User: A methionine sits amid the strands of this site on a Streptomyces killer toxin-like beta/gamma crystallin domain-containing protein. How does my 88-residue minibinder meet it?

Target: MITKRIARASTLALATAALAGTFTVGGAGNAFAASGGGCNGSTQQACVSVNGSTLVADAYTNFANSNCTVDLVLYDRSTGYRWDTMAGCGLGWSHYVGTQVPNPTPGHVYQTQLIVNWGAGNVGVTWSPELTA

Starting binder: MIKVEEYEVEPLGNGGFKVTVKIAENTQYQFLFRDGSLDVEELVSFLDSFDAIIREEASSEEEFEELKEELKDILKEAVEEFLEEEEQ

Advisor: The binder's third strand pairs, backbone to backbone, with target R82, D84 and that methionine, M86, while its first helix covers target T69, D71, M86 and A87. All structures and outcomes here are computed from models of the interface, not measured. Each variant makes swaps in the current lead, initially your starting binder.

User: In the model, does R34F+I53D tighten or loosen the complex?

Advisor: It loosens it greatly, leaving no reliable pose. Binder loop residue R34 only grazes target G90, but I53, in the first helix, rests on target D71 and M86. Aspartate there may repel D71, though neither swap is tested alone.

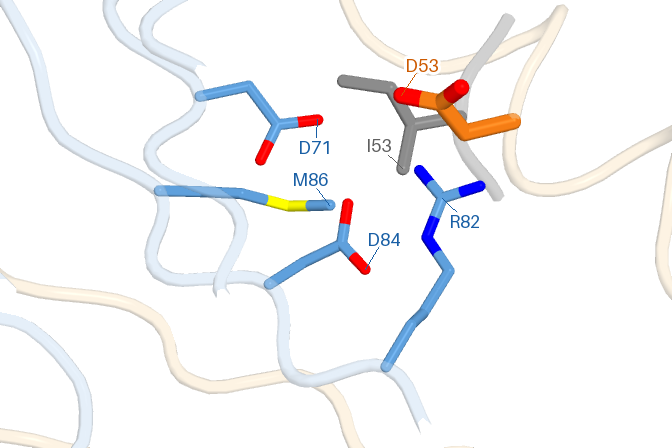
I53D, old side chain gray and new orange, with target D71, R82, D84 and M86 in blue. In every panel, a dashed line is a polar contact in that particular model; the text counts only contacts that most of the models share.

User: Should I expect T27Y+Q28L+I53H to boost binding?

Advisor: No, expect a steep decline, with no trustworthy placement. On the binder's pairing strand, T27 brushes target R82 and Q28 lies against target W83. With I53 changing too, the cause is unclear.

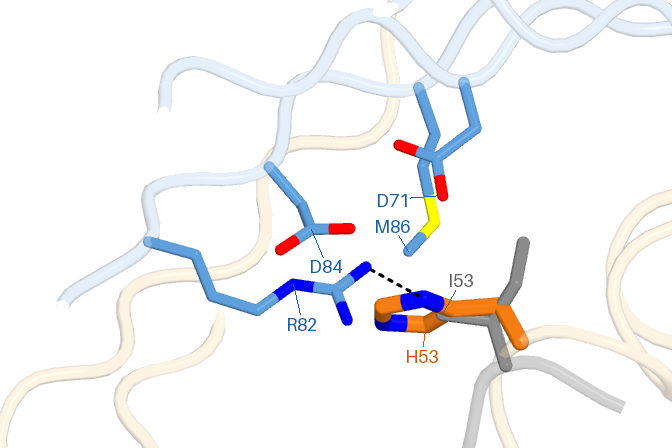
I53H beside target D71, R82, D84 and M86.

User: What does F46L+L67H do to affinity?

Advisor: It reduces predicted affinity, and the pose becomes uncertain. Binder F46, in the first helix, sits on target A87, which leucine may cover less well. L67, in the binder's second helix, has no lasting target contact.

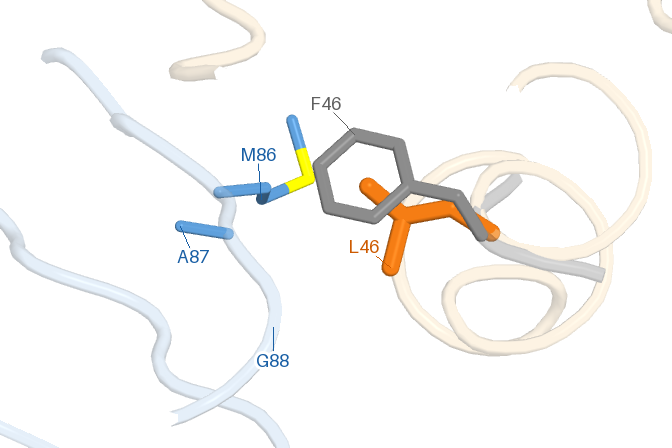
F46L near target M86, A87 and G88.

User: Classify binding after L12F+Y29M as increased, decreased or unchanged.

Advisor: Sharply decreased in the prediction, without a settled pose. Binder L12 is off the interface, but Y29 lies across target D84 and M86, so the pairing strand may miss its ring.

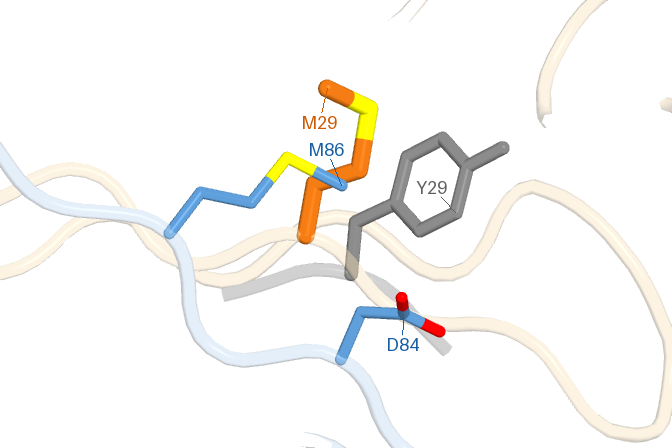
Y29M, overlaid on the earlier pose, with target D84 and M86.

User: Does G13E+L32I+S49G tighten or loosen the modelled complex?

Advisor: It tightens it greatly, and this variant becomes the current lead. Where binder S49 leans on target T69, G49 hydrogen-bonds through its backbone to target T69 and N117, perhaps because glycine lets the helix approach. Binder I32 keeps leucine's contacts with target T85, M86 and A87, and loop residue E13 makes none. The pose shifts, bringing binder F50 onto target V70 and D71. No single swap can take the credit.

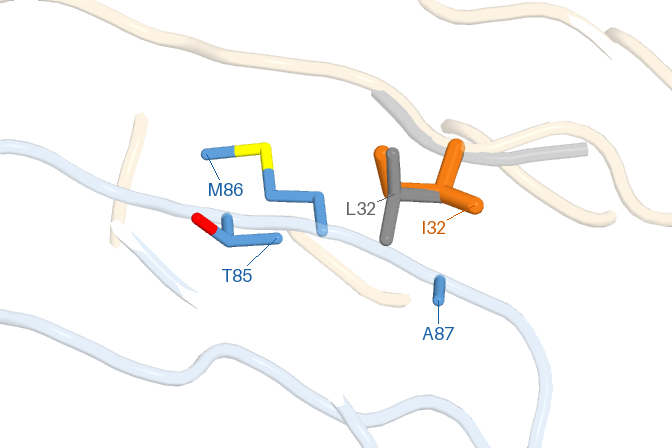
L32I, the old binder overlaid on the new pose, with target T85, M86 and A87.

User: Is N26S+F50N likely to boost binding?

Advisor: No, a large decline is predicted, with no clear pose. Binder N26 holds target Y81 and R82, while F50 spans target T69, V70, D71 and M86. Small, polar asparagine probably cannot replace that ring.

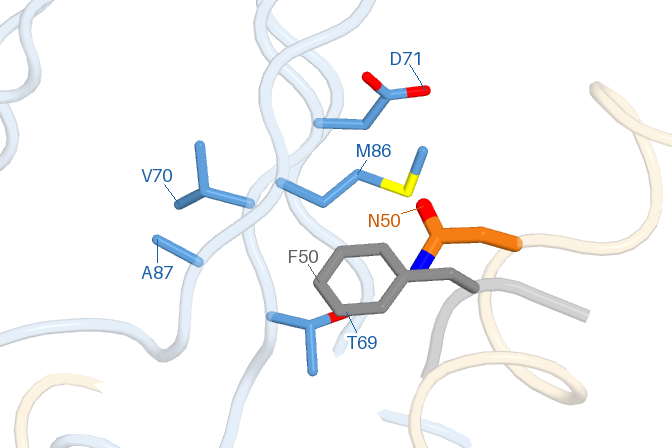
F50N among target T69, V70, D71 and M86.

User: What happens to affinity with N26L+Q30R+F50L?

Advisor: Predicted affinity falls steeply, and placement is unreliable. Binder N26 and F50 change again, along with Q30, whose backbone pairs with target D84 and M86. Losing the broad ring may again contribute.

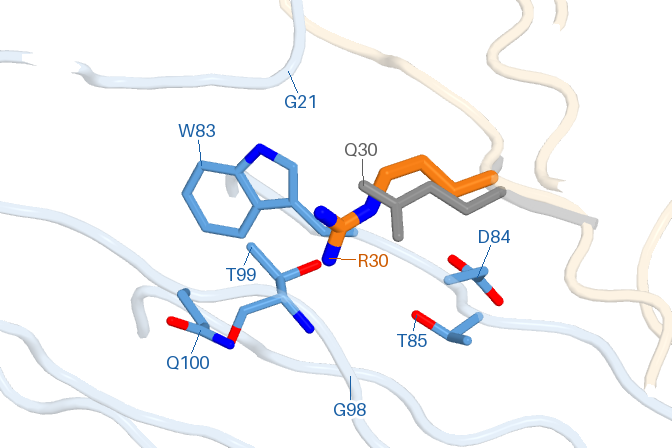
Q30R, overlaid on the earlier pose, near target W83, D84 and T85.

User: How would you classify binding with E6L+E8I+F46H?

Advisor: Greatly decreased in the model, which finds no dependable pose. The binder's first strand loses two glutamates that skim target R5, and a more polar ring replaces F46 at target A87. Either could matter.

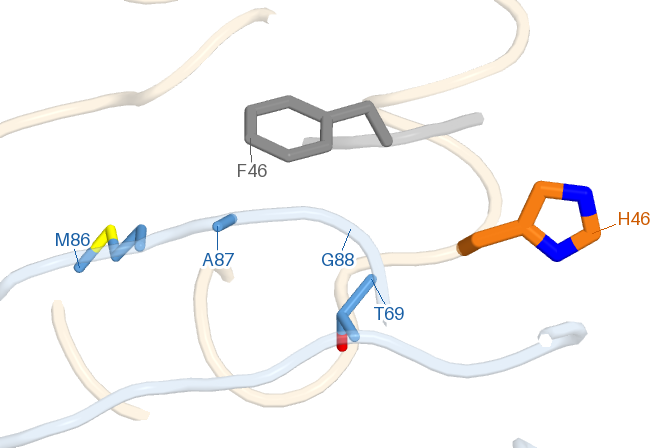
F46H, overlaid on the earlier pose, near target T69, M86 and A87.

User: Is the modelled complex tighter or looser with E5L+Q28F?

Advisor: Much looser. Binder F28 still meets target W83 and pairs with target D84, but lacks glutamine's backbone bond to target R82, suggesting frayed strand pairing. Binder position 5 has no steady contact either way.

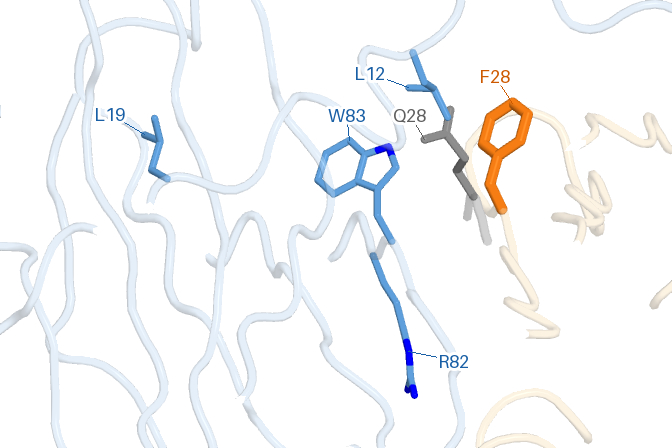
Q28F beside target R82 and W83.

User: Should I expect a boost from V4L+I53R?

Advisor: No, expect about the same binding, so the current lead stays. Binder R53 keeps isoleucine's contact with target M86, adding salt bridges to target D71 and D84 and hydrogen bonds to target Y75 and Q113. Repulsion from nearby target R82 may offset these gains. Binder L4 only brushes target R8.

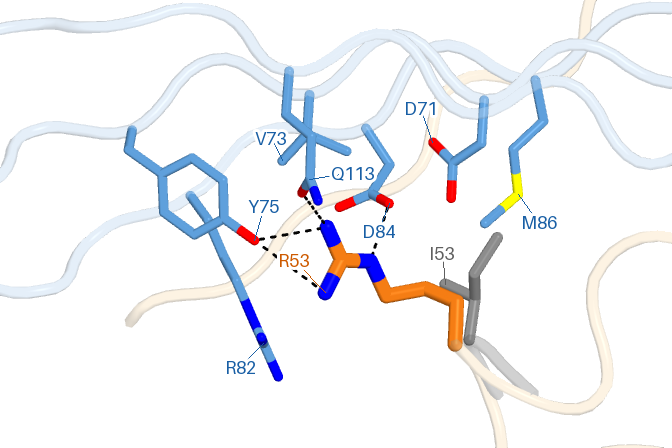
I53R among target D71, Y75, R82, D84, M86 and Q113.

User: What does E10K+K22R+F46L do to affinity?

Advisor: It cuts predicted affinity sharply, leaving the pose unresolved. Of these binder residues, only F46 steadily touches the target, at A87, making its loss the likeliest cause.

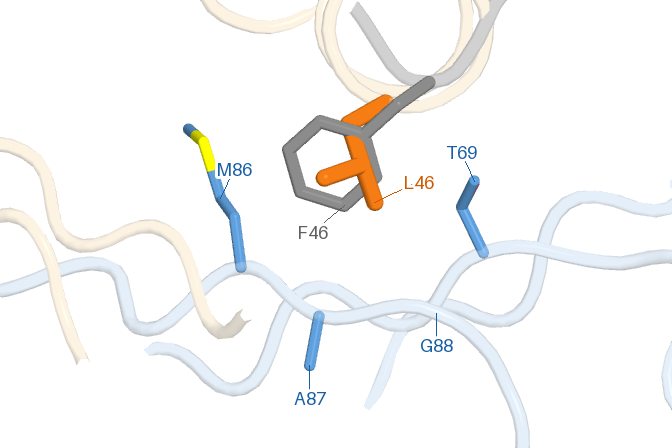
F46L, overlaid on the earlier pose, near target T69, M86 and A87.

User: Is binding increased, decreased or unchanged by Y7L+E56D+E85D?

Advisor: Strongly decreased, by prediction. Binder D56 loses glutamate's salt bridge to target R82, plausibly because it is shorter, and L7 loses tyrosine's light touch on target K4 and R5. Binder position 85 stays out of contact. The pose shifts, and F50 leaves target V70 and D71.

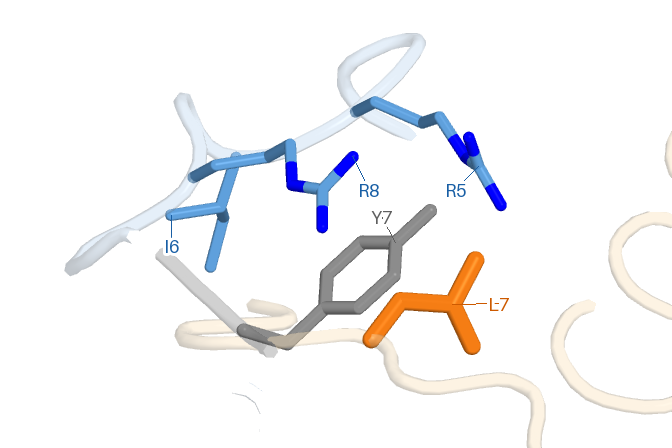
Y7L near target R5, I6 and R8.

User: In the model, does I32M+F50Y tighten or loosen things?

Advisor: It loosens the complex greatly, and no firm pose emerges. Methionine may fit target T85 and A87 less snugly than branched isoleucine, or tyrosine's hydroxyl may lack room around target V70 and D71.

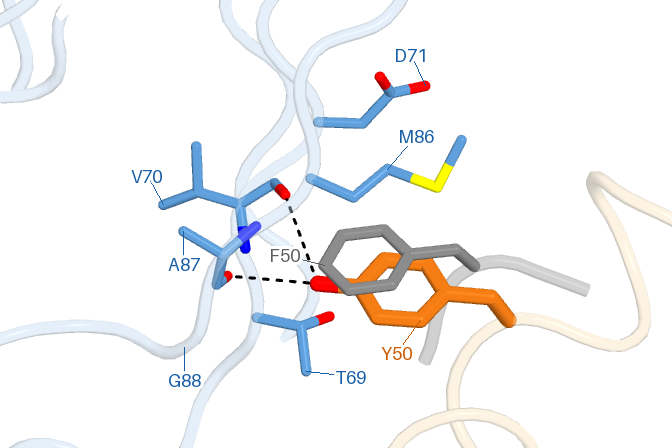
F50Y among target T69, V70, D71 and M86.

User: Would E8W+E56L boost binding?

Advisor: No, expect a large drop and an uncertain pose. Leucine cannot keep binder E56's salt bridge to target R82, and bulky tryptophan replaces an acid near target R5.

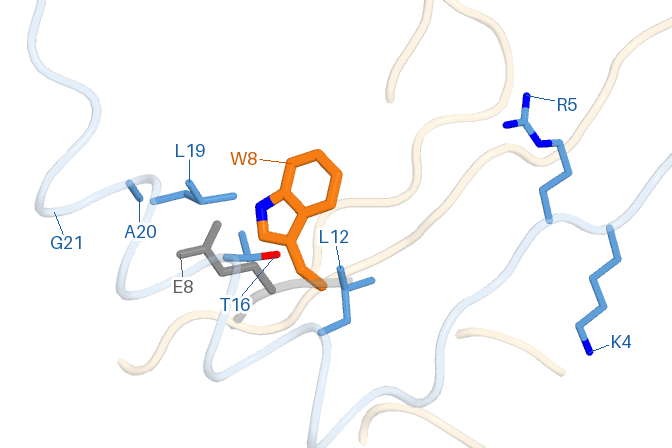
E8W near target K4, R5 and L12.

User: How does E13Y+K22L affect affinity?

Advisor: It greatly reduces predicted affinity, and the pose shifts. Neither binder position, in a loop and the second strand respectively, steadily touches the target before or after, so the contacts don't explain this.

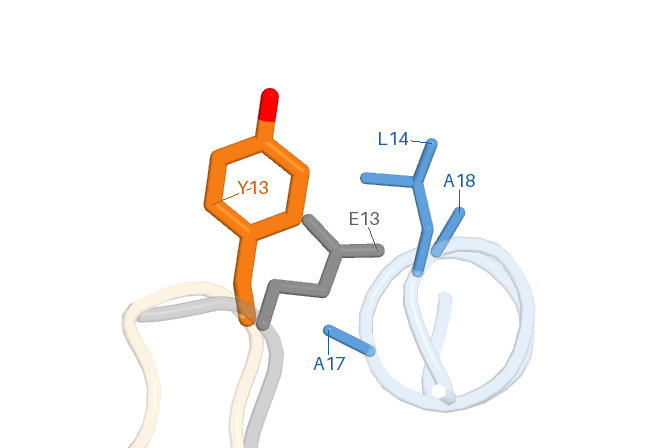
E13Y, the old binder overlaid on the new pose, with target L14, A17 and A18.

User: Classify the effect of I32R+F46L+E81S on binding.

Advisor: Heavily decreased in the model, with no convincing placement. Binder I32 and F46, both against target A87, change together, and the second helix gives up E81's salt bridge to target K4. Any of these could contribute.

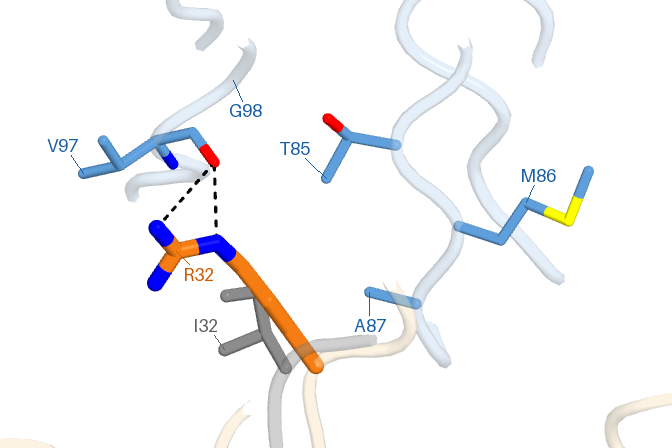
I32R beside target T85, M86 and A87.

User: Does E6G+E8Y+E25L tighten or loosen the computed complex?

Advisor: It loosens it greatly, leaving the pose in doubt. Binder E6 and E8 only graze target R5, as E25 does target Y81. Such light contacts explain little, though lost charge attraction or a floppier first strand might matter.

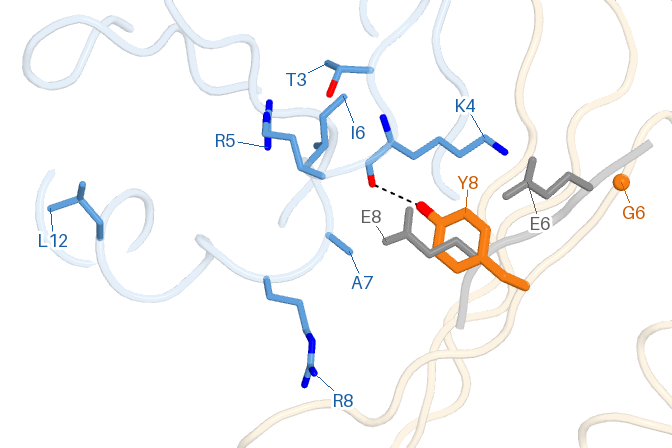
E8Y and E6G near target K4, R5, I6 and R8.

User: Should I expect A52Y+I53S to boost binding?

Advisor: Yes, a boost is predicted, and this variant becomes the current lead. Binder A52 has no steady contact, whereas Y52 reaches from the first helix to hydrophobic target I115, V123 and V125. Binder S53 trades packing against target M86 for hydrogen bonds to target D71, R82 and D84, where a neutral hydroxyl may suit the mixed charges. Either swap, or both, could be responsible.

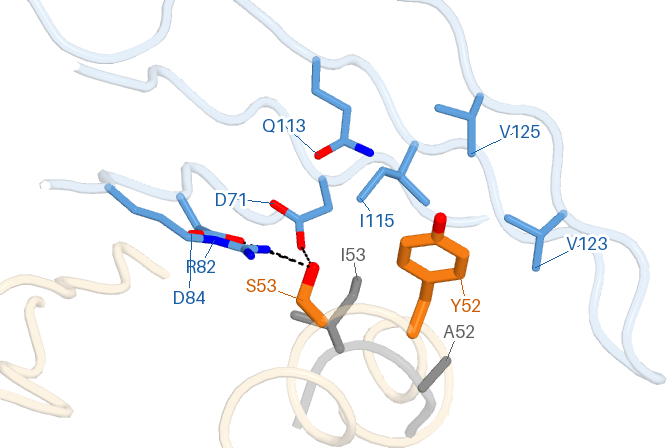
I53S and A52Y with target D71, R82, D84, I115, V123 and V125.

User: What does E5V+T27G+Y29I do to affinity?

Advisor: It lowers predicted affinity steeply. In the current lead, binder E5 makes a backbone bond with target R8, which V5 loses. Binder G27 merely skims target R82, where threonine rests firmly, while I29 keeps tyrosine's partners, target D84 and M86. The pose shifts, and binder S53 loses its bond to target D84.

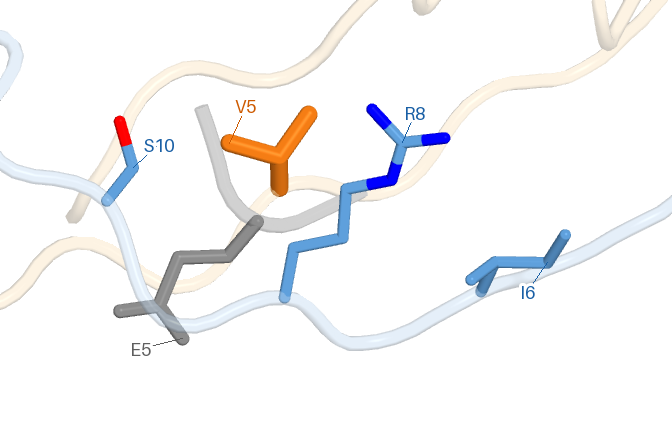
E5V, the old binder overlaid on the new pose, with target I6, R8 and S10.

User: Which design is best overall?

Advisor: The one carrying G13E+L32I+S49G+A52Y+I53S, which has a confidently modelled interface and is predicted to bind far better than the start.

Final binder: MIKVEEYEVEPLENGGFKVTVKIAENTQYQFIFRDGSLDVEELVSFLDGFDYSIREEASSEEEFEELKEELKDILKEAVEEFLEEEEQ

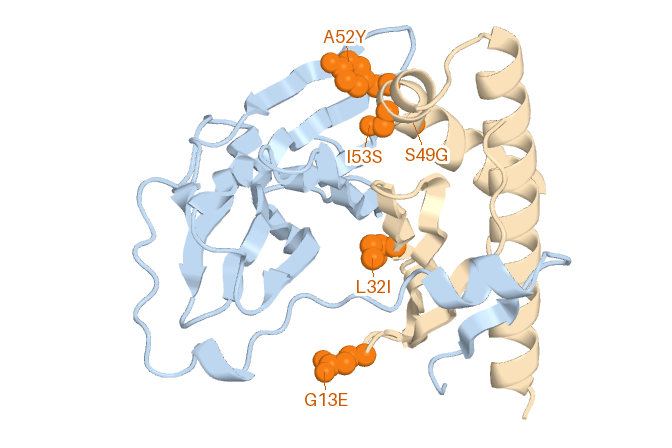
The final complex, target pale blue and binder pale orange, with side chains that differ from the start as orange spheres.

User: What does this target want from a binder?

Advisor: The predictions favor backbone pairing of binder residues 26 to 32 with target R82, D84 and M86, keeping Q28, Y29 and an aliphatic branched residue at 32. On the binder's first helix, they favor phenylalanines at 46 and 50, glycine at 49, tyrosine at 52 for the hydrophobic patch, a small neutral hydrogen bonder at 53, and glutamate at 56 to reach target R82. Binder residues 5 to 9 also pair with target K4, I6 and R8, while binder glutamates 6, 8, 81 and 85 meet target R5 and K4.

The predictions disfavor replacing either helix phenylalanine, putting an acid at 53, shortening E56, or stripping the acids that face the target's basic N-terminal stretch. Since every swap comes with others, each single-position preference is an inference.